Scientist: I have an antibody Fv, heavy and light variable domains, set against an enoyl-CoA hydratase from Psychrobacter, possibly just one domain of it. Residues are numbered sequentially along each chain shown, not by an antibody scheme.
Target: MTYLAFYIAKQGKALDRIISMIDRSPYSHCELVIKNLGEQRYDCISSSHRDGGLRRKTIHMEPSHWVLIPVMCDIDYAVRWFNRRQNFKYDYLALIRTVIPGFYNPERRLFCSEACADMLELVDPASYGLRKLYKWALDNPAT
Starting design: VH: QVQLQESGPGLVAPSQSLSITCTVSGFPVSRADVNWVRQPPGKGLEWLGMIYASGSTAYNSALKSRLSISKDNSKSQVFLKMNSLHTDDTARYYCARDTRRGIGYWGQGTTLTVSS VL: DIVLTQSPASLSASVGETVTITCRASGNVYKLLAWYQQKQGKSPQLLVYYATNLLDGVPSRFSGSGSGTQYSLKINSLQPDDFGSYYCQHEQRLPLTFGGGTKLEIK

Co-folded model of the target and the binder:
């Protein structure tokens, strides 16, 4: 089962609250969950400020800190997408693109929601902030 | 149906530049990753680089200083440019589209000969 | 870079024989390994993805196996149409690299 996992900004630090404010959502980060490892541990792909950019890692997700929404995902595509981009860095300017379409999009940098949107094969992944991606996940339930 | 077709100059002198155009149909280049691969006569395949759906690029580090990949989404074209050609660059050049399973769609390739 | 070493470099076999081509990676590729067939004068064609999965339309006499750094392509009951060159290729990370190839010739 694959998910979009959203980190609840009020459980985080000052940067999480700033991201939540700019994005106009309760979330500050998201992960594409490609495998449930049990014991609230998940195999995830995303771009993370703390990790310096795009990476795959195991994350323990406390239910009080994360909202998981089931999504349809071609896992093989997502892994191949990631393997092609392993050195992509975090994009601190991406939130501006979610408000101003066509704003500067630096090469080889990705925001968490943009990376997740691209792995899910969404059109115009750079337009997806956390709010838009969360709404998309609710509107496109896994079946 | 997905098609890719390369077109290039055929014969080029050493030290000059190469420009190859990949014209595609059956998919939007804005939603696909496209690779460039070459094959010297009688030898194996060498990955040169790729252009992502987003327009970002990645290159084989051995050739990075001489390569440039770009595209025009509205014309459904991907471009390979290579500077400072050597006779060792003589090869058949392919553009090829990624699928969910691998590099699944290949052009027929175009031959470049670098010779005085 | 991950280097893929194929063996043998060339192989002569008769129709009806079973042949095995091997591919050794210089580092773990986690089954992110593909096999391509290239007939003389043609473009490469994908046969096997994720080490073991046949692309649609590939005859069941082809099979891929392996994990970690060791992979194989096996062709049972060789047919005339199977002659050509075979390449392994990994997708673990950039750059993508191919094996040196195995030329399969009719005996």
């Amino acid at each position: 089962m694959t998910y979009l996992a959203f980190y609840i900004a009020k459980q985080g630090k000052a940067l999480d609250r700033i991201i939540s404010m700019i994005d106009r959502s309760p979330y500050s980060h998201c992960e594409l969950v490609i495998k449930n490892l049990g014991e609230q541990r998940y195999d995830c792909i995303s771009s993370s400020h703390r990790d310096g950019g795009l990476r795959r890692k195991t994350i323990h997700m406390e239910p009080s800190h994360w909202v998981l929404i089931p999504v349809m995902c071609d896992i093989d595509y997502a892994v191949r997408w990631f393997n092609r981009r392993q050195n992509f860095k975090y994009d601190y300017l991406a939130l501006i693109r979610t408000v101003i379409p066509g704003f500067y999009n630096p090469e080889r940098r990705l925001f968490c929601s943009e990376a997740c949107a691209d792995m899910l094969e969404l059109v115009d992944p750079a337009s997806y902030g956390l709010r838009k991606l969360y709404k998309w996940a609710l509107d496109n339930p896994a079946t | 149906q997905v098609q890719l077709q390369e077109s290039g100059p055929g014969l080029v002198a050493p030290s000059q530049s190469l420009s190859i155009t990949c014209t595609v149909s059956g998919f939007p280049v804005s939603r696909a990753d496209v690779n460039w691969v070459r094959q010297p006569p009688g030898k194996g395949l060498e990955w040169l680089g790729m252009i992502y759906a987003s327009g970002s690029t990645a290159y084989n580090s051995a050739l990075k200083s001489r390569l440039s990949i770009s595209k025009d989404n509205s014309k459904s074209q991907v471009f390979l440019k290579m500077n400072s050609l050597h006779t060792d660059d003589t090869a058949r050049y392919y553009c090829a589209r990624d699928t969910r399973r691998g590099i699944g769609y290949w052009g027929q390739g175009t031959t470049l000969t670098v010779s005085s | 870079d991950i280097v893929l070493t194929q063996s043998p470099a060339s192989l002569s076999a008769s129709v009806g024989e079973t042949v095995t081509i091997t591919c050794r990676a210089s580092g773990n590729v986690y089954k992110l390994l593909a096999w391509y067939q290239q007939k003389q004068g043609k473009s490469p064609q994908l046969l096997v993805y994720y080490a073991t999965n046949l692309l649609d339309g590939v005859p069941s006499r082809f099979s891929g196996s392996g994990s970690g750094t060791q992979y194989s392509l096996k062709i049972n009951s060789l047919q005339p149409d199977d002659f050509g060159s075979y390449y392994c290729q990994h997708e673990q990370r950039l750059p993508l690299t191919f094996g040196g190839g195995t030329k399969l010739e009719i005996k």
Where on the target does it sit, and how far can I trust the answers?

Colleague: It sits on a helical stretch of the target, D76 to R84, with loop residues around it: D74, R85, Q86, F88, E107, R108 and E121. The middle is rich in arginine, while D74, D76 and E121 add acidic spots. In the starting model, heavy D98 and light E91 form salt bridges with target R80 and R84, heavy D33 pairs with target R85, and heavy R100 reaches target D74 and E121. Heavy Y52 and M50 pack on target R84, and light L32 packs on target V79. All of this is computed: a structure prediction model's rating of the interface stands in for the effect of each substitution, and nothing is measured.

Scientist: The first step is heavy I103Q, late in CDR-H3. What happens?

Colleague: Predicted affinity is lower, so the starting design remains the baseline. I103 has only marginal contact with target R80 and R84, and Q103 has no steady contact at all. Swapping a greasy side chain for a polar one probably costs some burial, though so slight a contact explains the drop only in part.

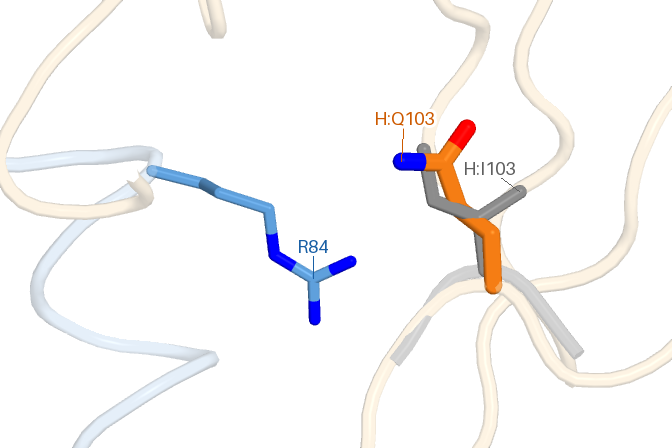
Heavy I103Q in close-up, with the old side chain in gray, the new one in orange and target R84 in blue. The close-ups each come from a single predicted structure, whose polar contacts are dashed; the description keeps to bonds found in a majority of the models.

Scientist: Next is heavy G102W, one position earlier in the same loop. Does a large aromatic change anything?

Colleague: Predicted affinity is about the same, and the baseline stands. W102 grazes target R80 just as lightly as G102 does. The backbones of heavy R100 and R101 each gain an H-bond to target R80, yet the prediction doesn't improve, and the contacts don't say why.

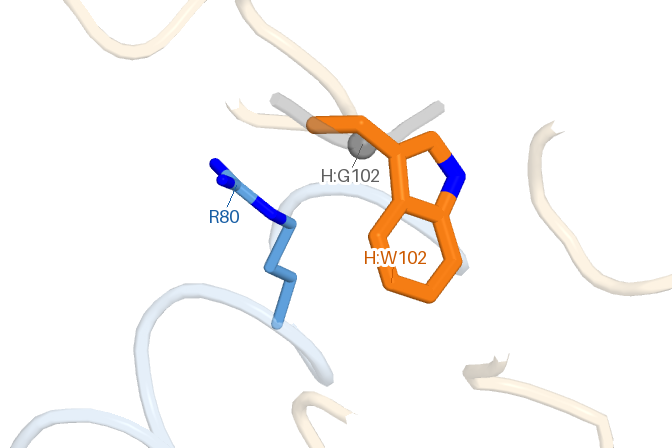
Heavy G102W in close-up, with target R80 drawn.

Scientist: Now a pair: heavy N35A in CDR-H1 with heavy D98R in CDR-H3.

Colleague: Predicted affinity is much lower, and the pair is dropped. D98 forms salt bridges with target R80 and R84 in the baseline; the model can't place R98 or A35 reliably. Putting a positive charge where a negative one faces two arginines should cause repulsion, which is a likely reason. N35 has only a faint contact with target R84, but the two substitutions aren't tested apart.

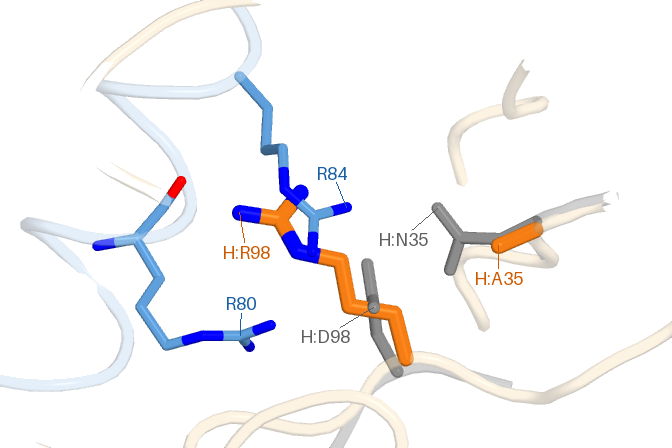
Heavy N35A and D98R laid onto the earlier design's pose, with target R80 and R84 drawn.

Scientist: The next step moves to the light chain: L32W in CDR-L1.

Colleague: Predicted affinity is higher, and light W32 joins the baseline. L32 packs on target V79 alone, whereas W32 covers both V79 and R80. The likely gain is from a broad aromatic surface, which can lie against a greasy valine and also against an arginine side chain.

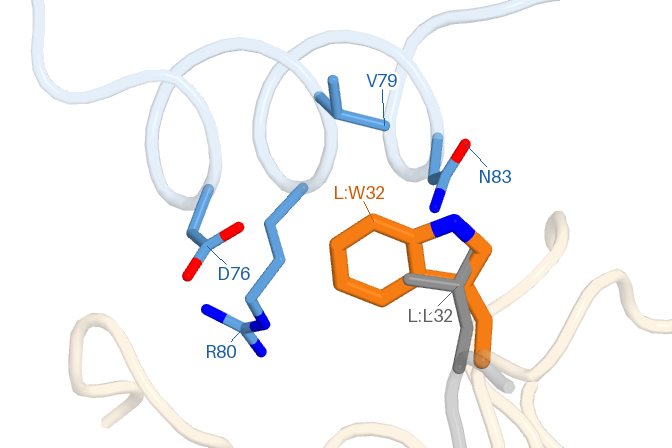
Light L32W in close-up, with target D76, V79, R80 and N83 drawn.

Scientist: With W32 in place, the step after that is heavy R101I in CDR-H3. What does losing that charge do?

Colleague: Predicted affinity is essentially unchanged, so R101 stays in the baseline. Both R101 and I101 touch target R80 only lightly. With no salt bridge at R101 in this model, there is little for the substitution to lose.

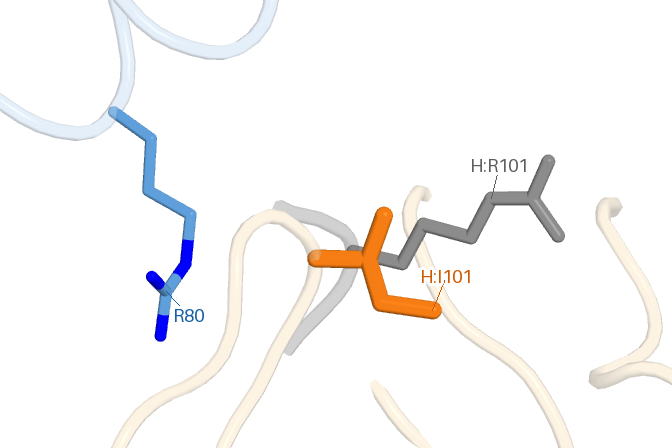
Heavy R101I in close-up, with target R80 drawn.

Scientist: Then two light-chain substitutions together: W32F in CDR-L1 and E91Q in CDR-L3.

Colleague: Predicted affinity is much lower, and neither is kept. F32 still packs on target V79 and R80, as W32 does. Q91 keeps its backbone H-bond to target N83 but loses the salt bridges that E91 makes with target R80 and R84. The missing negative charge is the more visible loss, though the pair can't settle how much each substitution contributes.

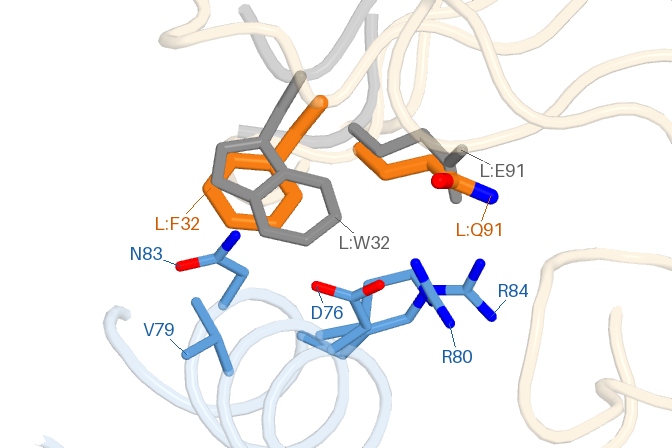
Light W32F and E91Q in close-up, with target D76, V79, R80, N83 and R84 drawn.

Scientist: Back to heavy position 102, this time as G102T, a small polar residue.

Colleague: Predicted affinity is higher, and T102 enters the baseline alongside light W32. G102 only brushes target R80; T102 makes a backbone H-bond to it, and neighbouring heavy R101 gains a salt bridge with target D74. A modest side chain may suit this spot better than a bulky one, given that G102W brings no gain, though that step is made before light W32 is in place.

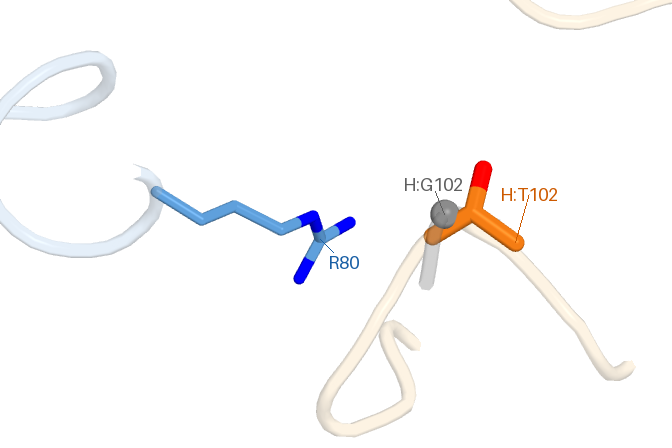
Heavy G102T in close-up, with target R80 drawn.

Scientist: The following step is heavy D98E, which keeps the charge and lengthens the side chain.

Colleague: Predicted affinity is lower, so D98 is retained. E98 still forms salt bridges with target R80 and R84, but light E91 loses its backbone H-bond to target N83. The extra length probably disturbs a close fit, so the right charge alone doesn't seem to be enough.

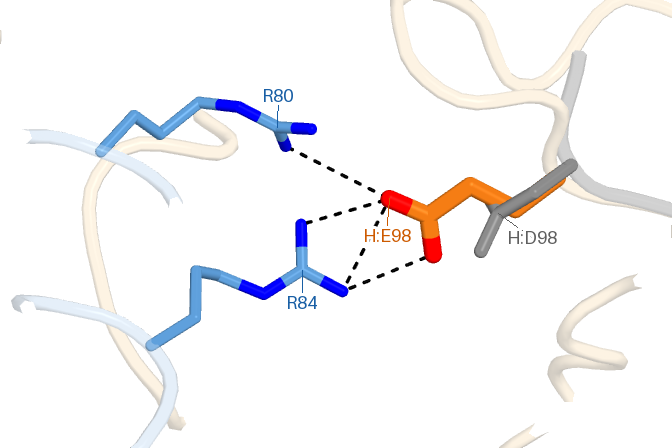
Heavy D98E in close-up, the old binder laid onto the new pose, with target R80 and R84 drawn.

Scientist: What about heavy D98S combined with light E91H?

Colleague: Predicted affinity is much lower, and the baseline is unchanged. In the baseline, D98 and E91 both form salt bridges with target R80 and R84; here the model places neither S98 nor H91 with confidence. Removing two negative charges from in front of two arginines is the likely cause, but the step doesn't separate their shares.

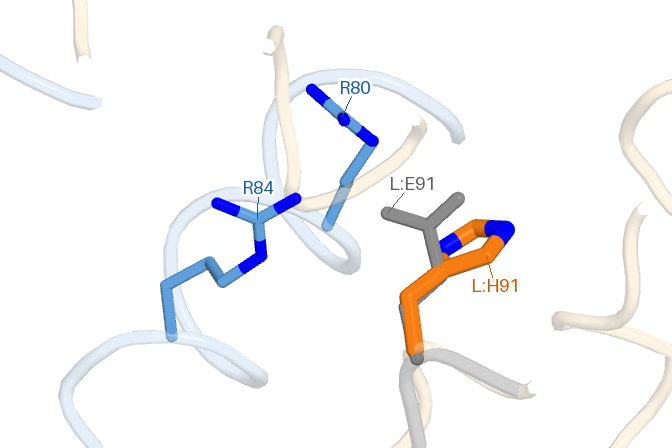
Light E91H laid onto the earlier design's pose, with target R80 and R84 drawn.

Scientist: Heavy S54G in CDR-H2 comes next.

Colleague: Predicted affinity is about the same, and S54 stays. Neither S54 nor G54 has a steady contact with the target, which fits the flat result.

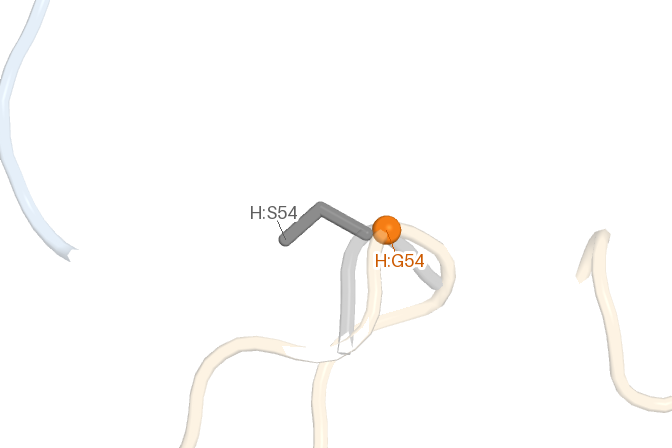
Heavy S54G in close-up, where no target residue is near enough to be drawn.

Scientist: Then heavy R100I, in the middle of CDR-H3.

Colleague: Predicted affinity is much lower, so R100 remains. R100 forms salt bridges with target D74 and E121. I100 packs on target Y77 instead, and heavy R101 picks up a salt bridge with target D76. That new pairing doesn't make up the difference, probably because isoleucine has no charge to offer two acids.

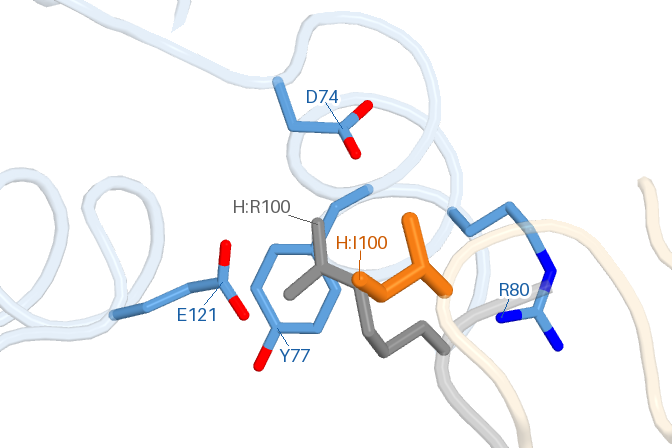
Heavy R100I in close-up, with target D74, Y77, R80 and E121 drawn.

Scientist: And heavy Y52L in CDR-H2?

Colleague: Predicted affinity is much lower again, and Y52 is kept. Its side chain makes an H-bond to the backbone of target R84 and packs on target R85 and F88. L52 packs on R85 only. Heavy D33 gains a salt bridge with target R84 and heavy M50 packs there, without rescuing the prediction. Leucine lacks both the hydroxyl and the aromatic ring, and either loss could matter.

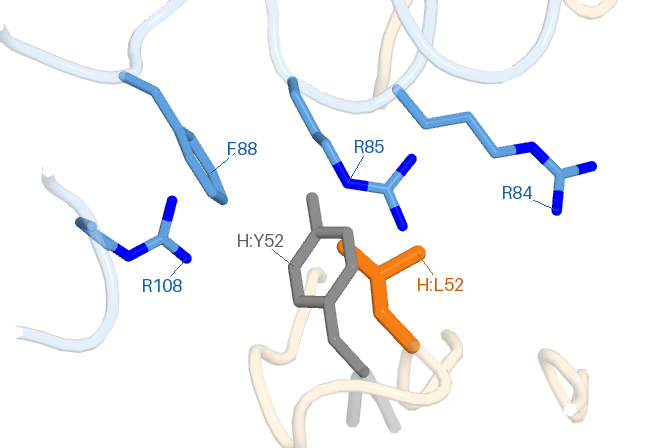
Heavy Y52L in close-up, with target R84, R85, F88 and R108 drawn.

Scientist: The next step returns to heavy R101I, now paired with light Y50I in CDR-L2.

Colleague: Predicted affinity is higher, and both substitutions join the baseline. R101 gives up its salt bridge with target D74, but I101 packs on target D76 and Y77 and keeps the backbone H-bond to target R80. Light Y50 has no steady contact, while I50 packs on target D76. Added greasy packing may outweigh the lost charge. R101I alone is neutral earlier, but on a baseline without T102, so the gain can't be assigned to either substitution.

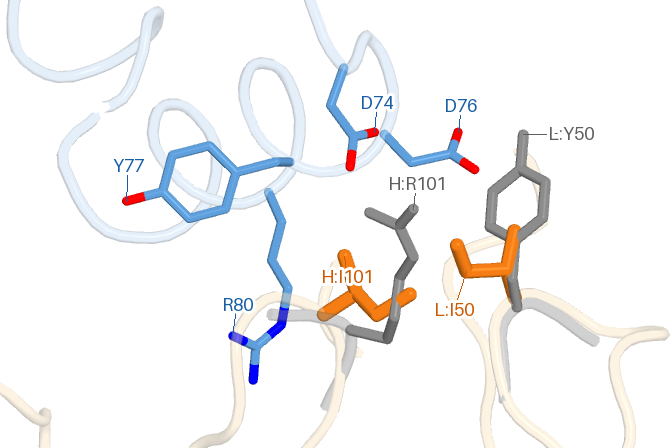
Heavy R101I and light Y50I in close-up, with target D74, D76, Y77 and R80 drawn.

Scientist: Now light E91S with light Q92G, side by side in CDR-L3.

Colleague: Predicted affinity is much lower, and the pair is rejected. S91 and G92 keep the backbone H-bonds to target N83 and Q86, but the salt bridges from E91 to target R80 and R84 are gone. The modelled pose also shifts, and heavy T99, R100 and I101 lose their backbone H-bonds to target R80. Loss of the negative charge at 91 is a reasonable suspect, though Q92G changes at the same time.

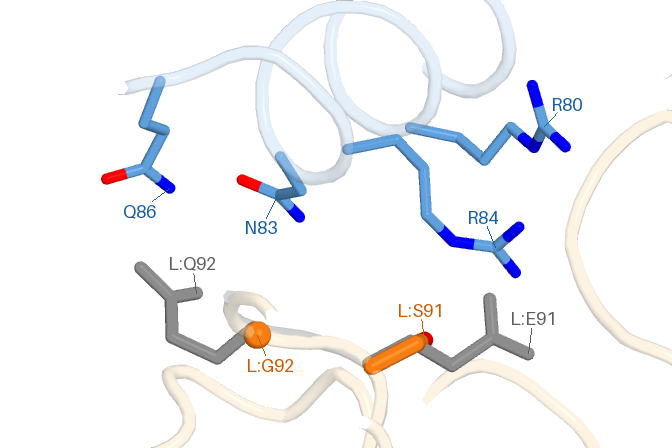
Light E91S and Q92G in close-up, with target R80, N83, R84 and Q86 drawn.

Scientist: Which design stands at the end, and how does it compare with the start?

Colleague: The best is the baseline carrying heavy R101I and G102T with light L32W and Y50I. Its predicted affinity is much higher than the starting design's, and the interface is modelled with moderate confidence.
Final design: VH: QVQLQESGPGLVAPSQSLSITCTVSGFPVSRADVNWVRQPPGKGLEWLGMIYASGSTAYNSALKSRLSISKDNSKSQVFLKMNSLHTDDTARYYCARDTRITIGYWGQGTTLTVSS VL: DIVLTQSPASLSASVGETVTITCRASGNVYKWLAWYQQKQGKSPQLLVYIATNLLDGVPSRFSGSGSGTQYSLKINSLQPDDFGSYYCQHEQRLPLTFGGGTKLEIK

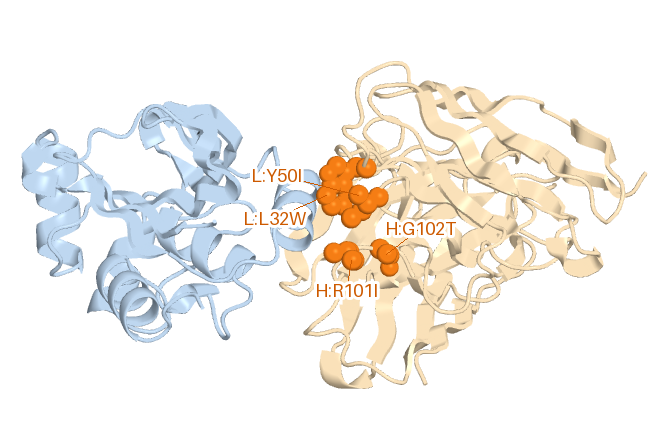
The whole final complex, with the target in pale blue, the binder in pale orange and the side chains that differ from the start as orange spheres.

Scientist: So what does this target want from a binder?

Colleague: The predictions favor negative charge facing target R80 and R84. At heavy 98, aspartate is preferred: glutamate keeps the salt bridges yet does worse, and the arginine and serine variants do much worse, each alongside a second substitution. Light E91 looks important too, since all three of its replacements fall badly, but always in pairs.

Heavy R100 should stay positive, facing target D74 and E121. Heavy Y52 should keep an aromatic ring and a hydroxyl together over target R84, R85 and F88. At light 32, a broad aromatic is favored over leucine; phenylalanine is never tested on its own.

Around the edge, threonine suits heavy 102 better than glycine, while tryptophan there adds nothing. Isoleucine at heavy 101 and light 50 helps as a pair, packing near target D76. Heavy 103 prefers isoleucine to glutamine, and heavy 54 tolerates glycine without benefit.

What to avoid is positive charge facing the target's arginines, loss of the charges that already pair with it, and the assumption that a new contact elsewhere will repay a lost anchor.